# Mutations in a helical minibinder against a Lamiales pentatricopeptide repeat protein

Target, a pentatricopeptide repeat-containing protein from Lamiales (possibly a single domain): MPISISITRYSSFLIALKTPDCSLKRLLLFSTCSSVAAENFLTHLQKDESNVEKNLDAVSAKLDSRCITQVLERCAIDKPKLGVRFFIWAALHPTYRHTSYMYEKACKLLDVERNPRVITDVIDEYRAEGFVVSVKMFKVVLNLLRAAKDANLGLWV

Starting minibinder, 66 residues: MNLEEMSPDELIELFIERIVRRRRREEGEDEEELEEEVEEIIEILADFFGRDPDILRFLYRIEASQ

Computed backbone of the complex, before any changes:
Amino acid sequence: MPISISITRYSSFLIALKTPDCSLKRLLLFSTCSSVAAENFLTHLQKDESNVEKNLDAVSAKLDSRCITQVLERCAIDKPKLGVRFFIWAALHPTYRHTSYMYEKACKLLDVERNPRVITDVIDEYRAEGFVVSVKMFKVVLNLLRAAKDANLGLWV
Amino acid sequence: MNLEEMSPDELIELFIERIVRRRRREEGEDEEELEEEVEEIIEILADFFGRDPDILRFLYRIEASQ
């Protein structure tokens, strides 16, 4: 039976590092935060009944390309629409911006080229939940659909 | 709307109309950021359709003036 020891061990490990050597401590926290960040986002994405974006707003982890990739890899297994919602949410975050590489990577990880309807299905879910598609959201969706070579579906948005 | 039967020029006109419509709903503060977002969308569309982005900028200005 697997034991969830990584988080507990990291907490104990960080406490044991009560030394004046702040450089090593910061390096360990930085590396741990990237992995912990992805798990925090995934935990909040997997809640069943809440607004996905409100749950994501409650996460205090930093967004970066590594964290986003890890979240998308896990979502691609069985919940690609949640991956799309996370990707759009991240793009609308005030202090983070997707690169062109991240759009290409998200398209590959979520298999958007073969199934671009996963994007328009997410937009339909947003509308059913009362969200209005903003100019910035439209840009993000269109850029992702262009990476999938099917930007024409943006007119359904 | 039958997107599969529309010409590229017809599709571009529809995208431009959609940009203008959304832009109008968001008029207010931060107009400079909003125009930057519109410019980025125009560049994405120009790249996708293989058109000169200045043509799409012209179409946007025409549509926005109506």

The target site was mostly helical, with hydrophobic Val135, Phe138, Leu142 and Leu155 lying alongside basic Lys136, Lys139 and Arg146. Binder helix 1 contacted Phe138, Leu155 and exposed target backbone, while helix 2 ran along the stretch from Val135 to Asn152. All structures and binding effects described here were predicted, not measured. Each step was compared with its parent, the best design up to that point.

## Step 1: R22L

R22L made predicted binding much weaker. In helix 1, binder Arg22 had hydrogen-bonded to the backbone of target Val133 and Val157 and rested against Phe138, despite the nearby positive charge of Arg127. Leucine, whose side chain cannot donate hydrogen bonds, kept no stable contact, and the binder docked differently.

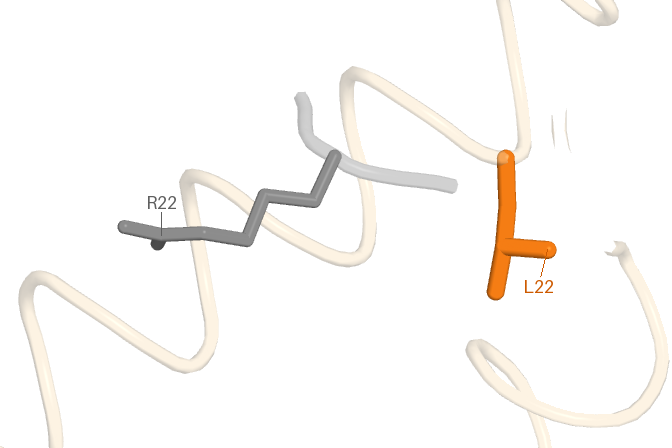
R22L in superposed binders, with the old side chain gray and the new one orange; target residues, otherwise blue, are too distant to appear. The close-ups each come from a single predicted structure, whose polar contacts are dashed; the discussion ignores those that don't recur across predictions.

## Step 2: I44R

With I44R, the modelled interface deteriorated severely. Ile44 of binder helix 2 had lain against target Leu142, Asn143 and Arg146, whereas the variant could not be placed reliably. A long cation probably suited neither hydrophobic Leu142 nor basic Arg146.

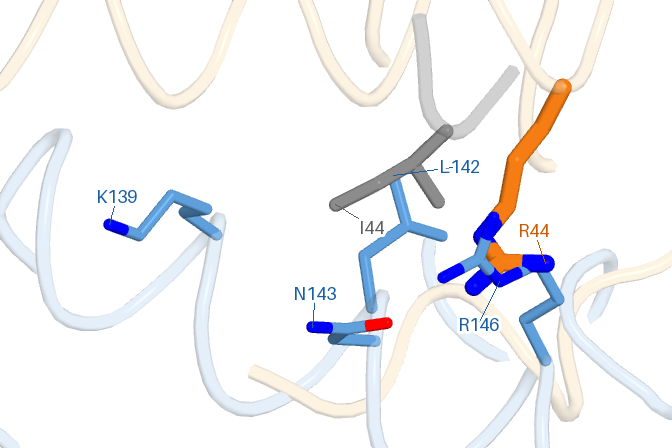
I44R overlaid on the parent complex, with target Lys139, Leu142, Asn143 and Arg146.

## Step 3: E17R/D47V

Computed binding went down sharply for E17R/D47V. Binder Asp47 had formed a salt bridge with target Arg146, and valine made no lasting contact. Binder position 17 was outside the interface before and after. The lost bridge was a plausible cause, although the mutations were not separated.

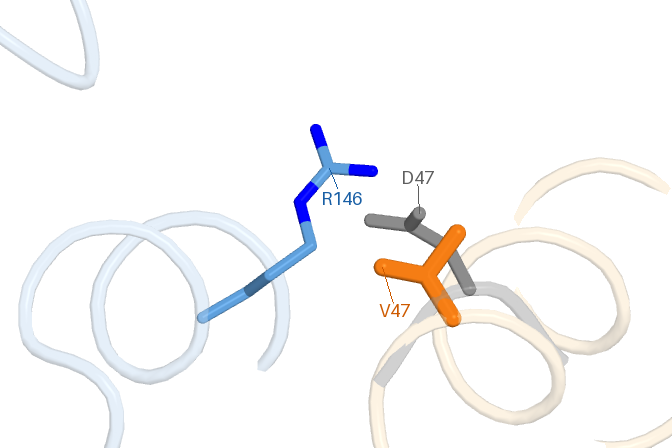
D47V beside target Arg146.

## Step 4: I19P/I41V

I19P/I41V gave far lower predicted affinity and no dependable placement. Binder Ile19 had only grazed target Phe138, while Ile41 had contacted Phe138 and Lys139. Proline may have disrupted helix 1, and the smaller valine may have loosened the packing of helix 2.

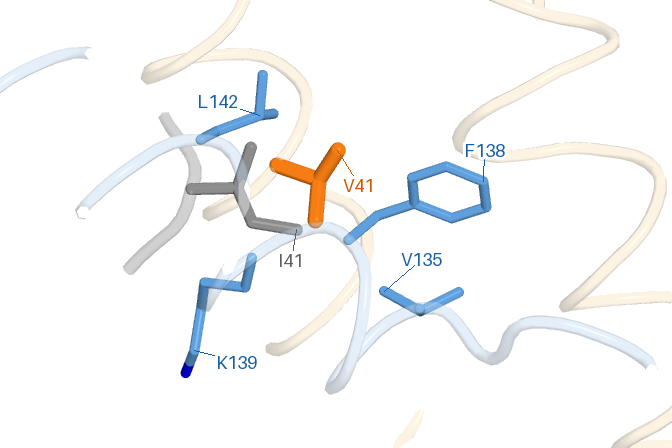
I41V with target Val135, Phe138, Lys139 and Leu142.

## Step 5: F48L

F48L left predicted binding essentially unchanged and was not retained. Binder Phe48 had spanned target Arg146 and Lys149 through Asn152; leucine reached only Arg146. Binder Ile41 and Asp47 gained packing against target Val135 and Arg146, respectively. The aromatic ring therefore appeared dispensable.

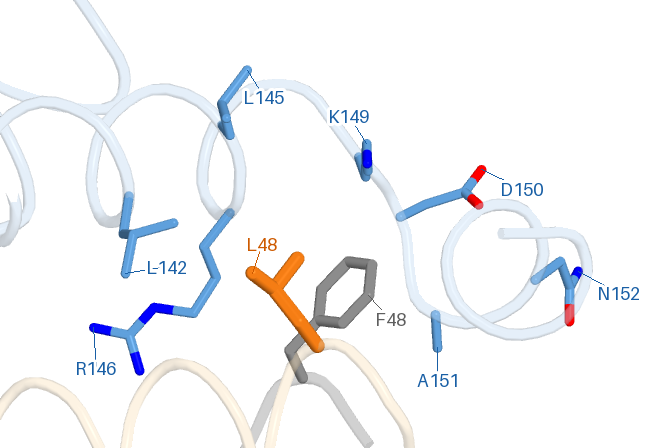
F48L with target Leu142, Leu145, Arg146 and Lys149 through Asn152.

## Step 6: F15Y/R18K

The modelled interface improved with F15Y/R18K, which became the parent. Binder Tyr15 preserved the phenylalanine's contacts with target Phe138, Leu142, Gly154 and Leu155, lost Asn152, and added hydrogen bonds to the backbone of Ala151, Gly154 and Leu155. Binder Lys18 kept the arginine's hydrogen bond to the target Leu155 backbone and also lay against Phe138 and Leu155.

Nearby, binder Leu11 reached target Leu155. The tyrosine hydroxyl plausibly satisfied backbone groups beside the hydrophobic patch while the lysine's aliphatic stem added packing, but neither mutation was tested alone.

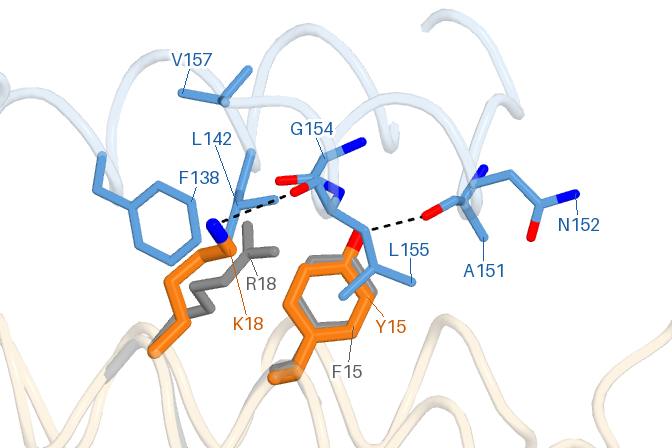
F15Y/R18K among target residues including Phe138, Leu142, Ala151, Gly154 and Leu155.

## Step 7: E26M

Predicted affinity was lower after E26M. Like binder Glu26, methionine contacted target Ser134 and Val135, but the hydrogen bond to the Val135 backbone disappeared. This suggested that the position needed a polar acceptor as well as a fitting shape.

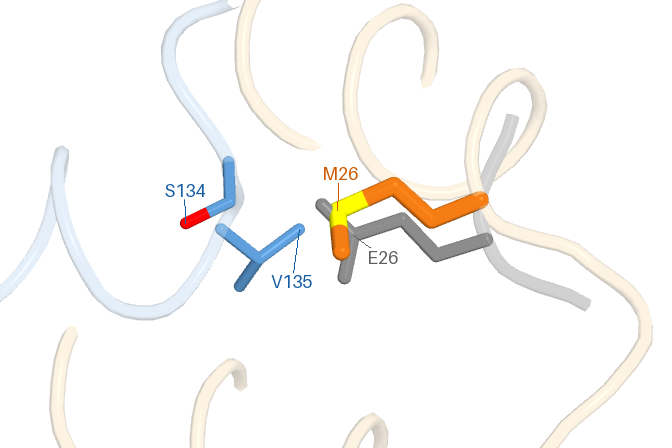
E26M beside target Ser134 and Val135.

## Step 8: R22D/E37W

R22D/E37W greatly weakened predicted binding and left the binder's placement uncertain. Aspartate could not supply the hydrogen bonds that binder Arg22 had donated to target Val133 and Val157. Tryptophan removed the charge of binder Glu37, which had touched target Lys136 and paired with Lys139. Either loss could have contributed.

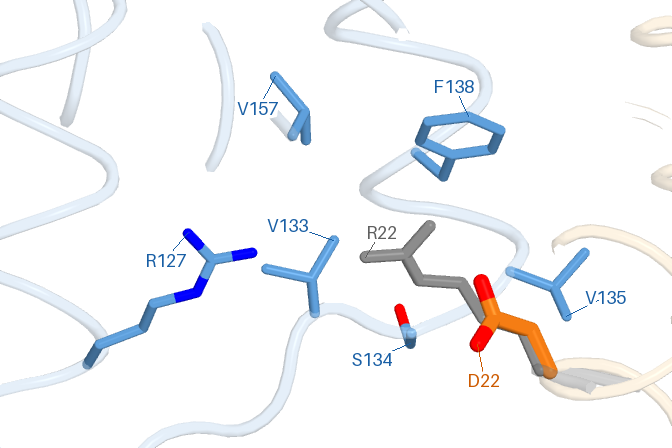
R22D overlaid on the parent complex, near target Arg127, Val133, Phe138 and Val157.

## Step 9: F48M

Computed binding went up with F48M, which was carried forward alongside F15Y/R18K. In the parent, binder Phe48 had contacted target Leu145, Arg146, Asp150 and Ala151; methionine retained only Arg146 and Ala151. However, binder Leu3, Arg25 and Leu45 gained contacts with target Trp156, Val132 and Leu142, respectively. A flexible, unbranched side chain may have let the helices settle in a way that leucine, tried in the earlier parent, had not.

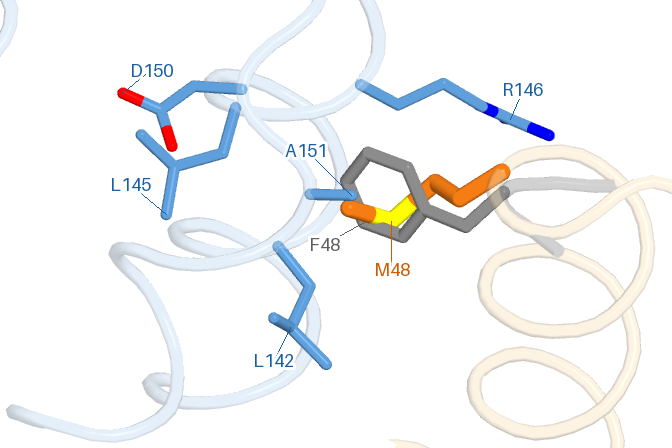
F48M with target Leu142, Leu145, Arg146, Asp150 and Ala151.

## Step 10: R21E/S65A

The modelled interface deteriorated greatly with R21E/S65A, and no reliable complex emerged. Neither Arg21 in binder helix 1 nor Ser65 in helix 3 had consistently touched the target, so contacts did not explain the result.

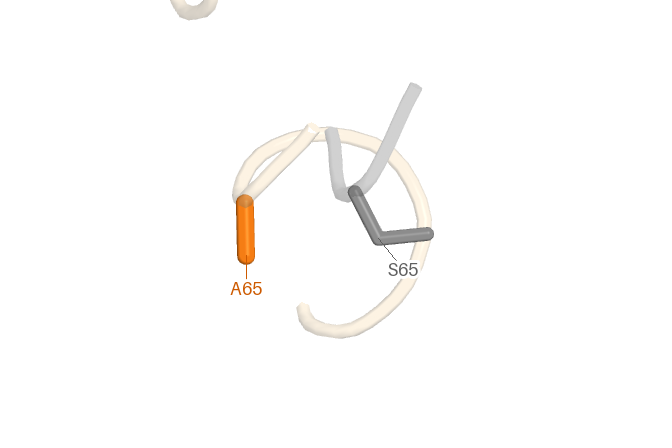
S65A overlaid on the parent complex, with no target residue in range.

## Step 11: E10Q/P53A

For E10Q/P53A, predicted affinity was much lower. The binder adopted another binding arrangement, although its positions 10 and 53 lacked stable target contacts before and after. Any effect was presumably indirect.

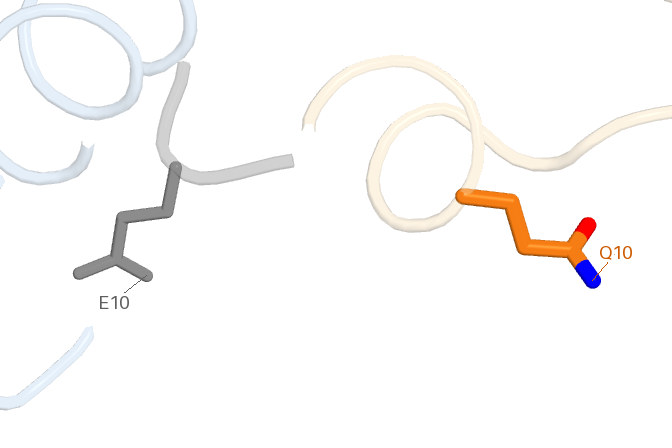
E10Q in superposed binders, with no target residue near enough to draw.

## Step 12: R22L

R22L, now in the F15Y/R18K/F48M parent, again made predicted binding far weaker. The hydrogen bonds from binder Arg22 to target Val133 and Val157 vanished, as did its packing against Val133 and Phe138, and the docking changed. The retained mutations evidently could not compensate.

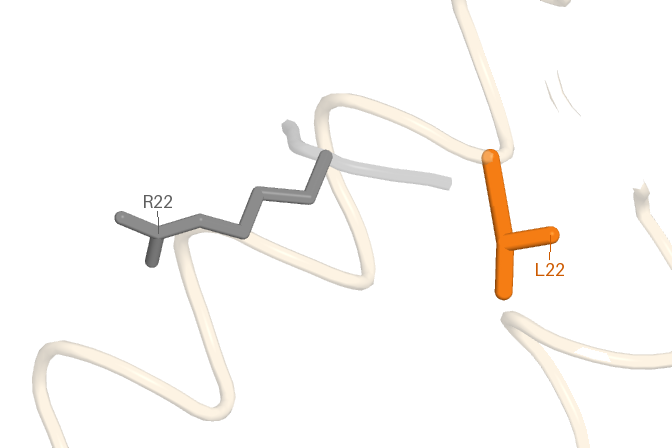
R22L in superposed binders, with no target residue in range.

## Step 13: D30N

D30N sent computed binding down steeply. Neither side chain at this binder loop position engaged the target, yet the binder shifted: its Leu3 lost target Leu155 and Trp156, and its Leu14 lost Leu155. Altered loop geometry was possible, but local contacts offered no explanation.

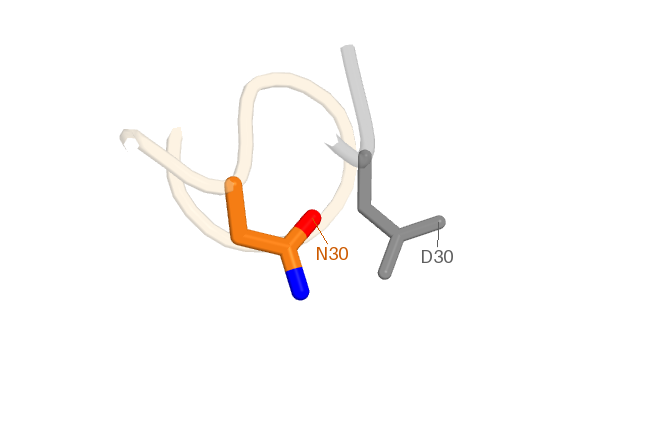
D30N in superposed binders, with no target residue close by.

## Step 14: K18R/R22L

Predicted binding was much weaker for K18R/R22L, which had no trustworthy placement. Binder Lys18, which had contacted target Phe138 and Leu155, reverted to arginine, and the backbone-binding Arg22 was removed. R22L alone had already produced a large loss in this parent, and the reversion did not rescue it.

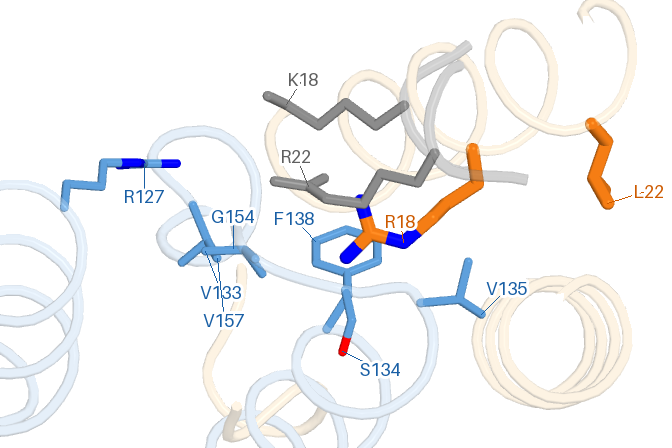
K18R/R22L overlaid on the parent complex, near target Val133, Phe138, Gly154 and Val157.

## Step 15: I19V

I19V lowered predicted affinity substantially, leaving the docking unresolved. The marginal contact of binder Ile19 with target Phe138 hardly accounted for this. Since the proline-containing variant had also fared badly, isoleucine may have supported the binder's own helical packing.

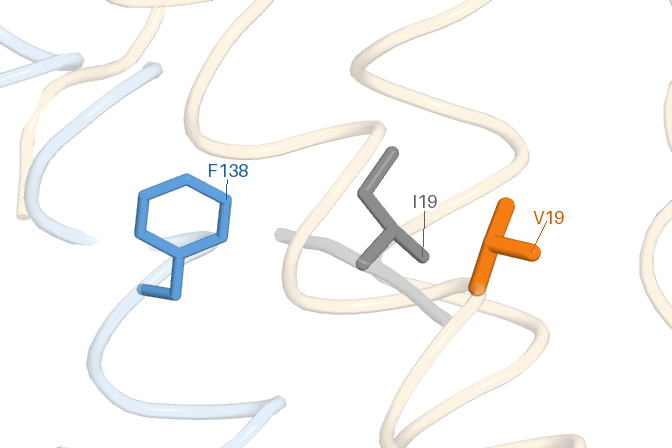
I19V overlaid on the parent complex, beside target Phe138.

## Step 16: V38I/I44R

With V38I/I44R, the modelled interface deteriorated markedly. Binder Val38 had brushed target Val135, and Ile44 had covered Leu142, Asn143 and Arg146. The variant bound in a different arrangement in the model, with neither replacement in steady contact. This echoed I44R alone and left the effect of V38I unknown.

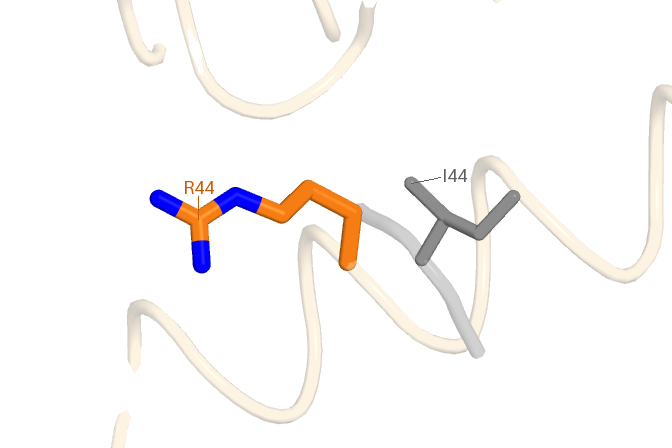
I44R in superposed binders, with no target residue near enough to show.

## Step 17: R23K/E26A

Computed binding went far down with R23K/E26A, and the complex could not be modelled confidently. Binder Arg23 had only skimmed target Val135, whereas Glu26 had hydrogen-bonded to its backbone. Loss of that acceptor fitted the E26M result, though R23K may have added to the decline.

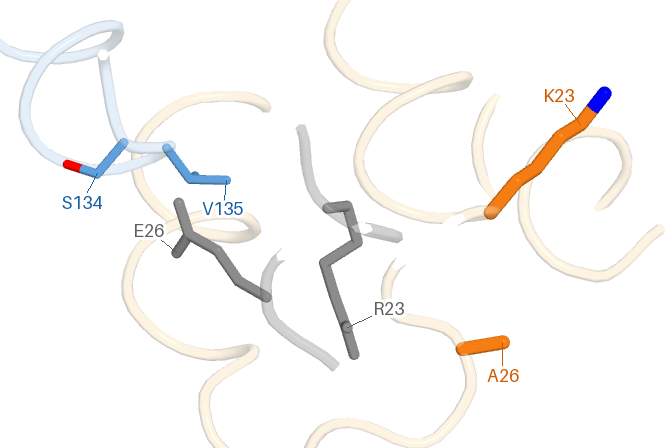
R23K/E26A overlaid on the parent complex, with target Ser134 and Val135.

## Step 18: Y15V

Y15V weakened predicted binding. Valine touched only target Phe138, giving up the packing of binder Tyr15 against Leu142, Gly154 and Leu155 and all its hydrogen bonds to the target backbone. Binder Ile19 and Ile41 gained contact with Phe138, but Leu45 lost Leu142. Valine was probably too short to fill the site.

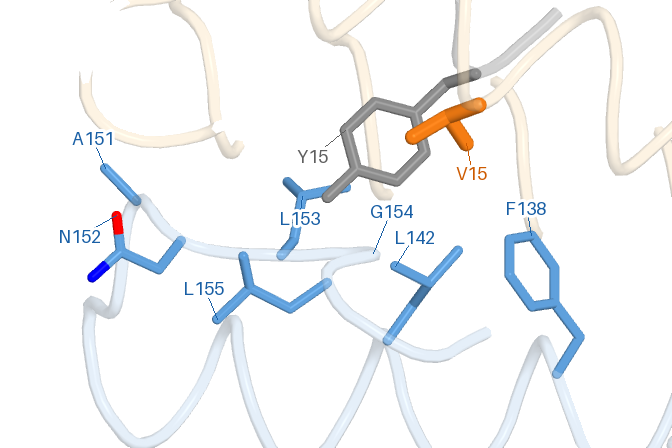
Y15V with target Phe138, Leu142 and Ala151 through Leu155.

## Step 19: E37M

Predicted affinity stayed about level after E37M, and the parent was kept. Binder Met37 retained contact with target Lys136 and exchanged the glutamate's Lys139 salt bridge for packing against Val135. That bridge seemed replaceable, perhaps because binder Glu40 also paired with Lys139.

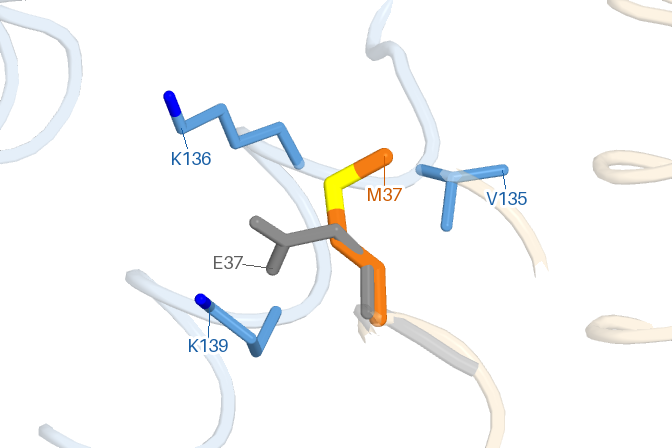
E37M with target Val135, Lys136 and Lys139.

## Final design: F15Y/R18K/F48M

The best design combined the mutations from steps 6 and 9. Its interface was modelled with confidence, and its predicted binding was far stronger than that of the starting minibinder.

Final sequence: MNLEEMSPDELIELYIEKIVRRRRREEGEDEEELEEEVEEIIEILADMFGRDPDILRFLYRIEASQ

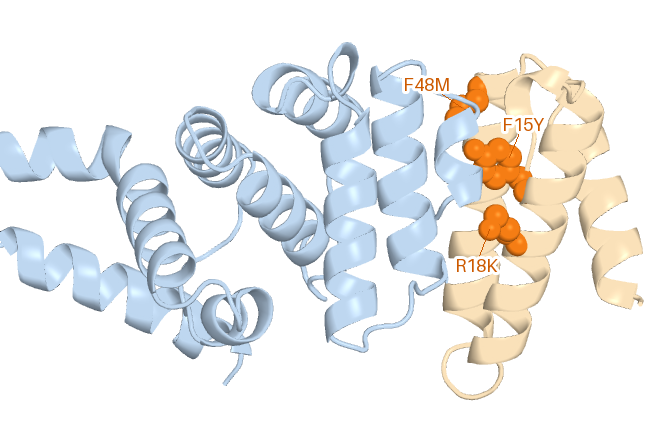
The whole final complex, with the target pale blue, the binder pale orange and the F15Y/R18K/F48M side chains as orange spheres.

On binder helix 1, the predictions favored side chains that combined packing with hydrogen bonds to the target backbone. These were tyrosine at 15, accompanied by lysine at 18, around target Phe138 and Leu155; arginine at 22 for Val133 and Val157; and glutamate at 26 for Val135.

On helix 2, they favored hydrophobic Ile44 over target Leu142 and flexible methionine at 48 beside Arg146 and Ala151. Binder Ile41 and acidic Asp47 also appeared worth keeping, although each was changed only in a double mutant. Position 37 tolerated either glutamate or methionine.

The models argued against leucine at binder position 22, arginine at 44, a small side chain at 15 and a nonpolar one at 26. They also called for caution at Ile19 and Asp30, where conservative mutations sharply lowered predicted affinity despite little or no target contact.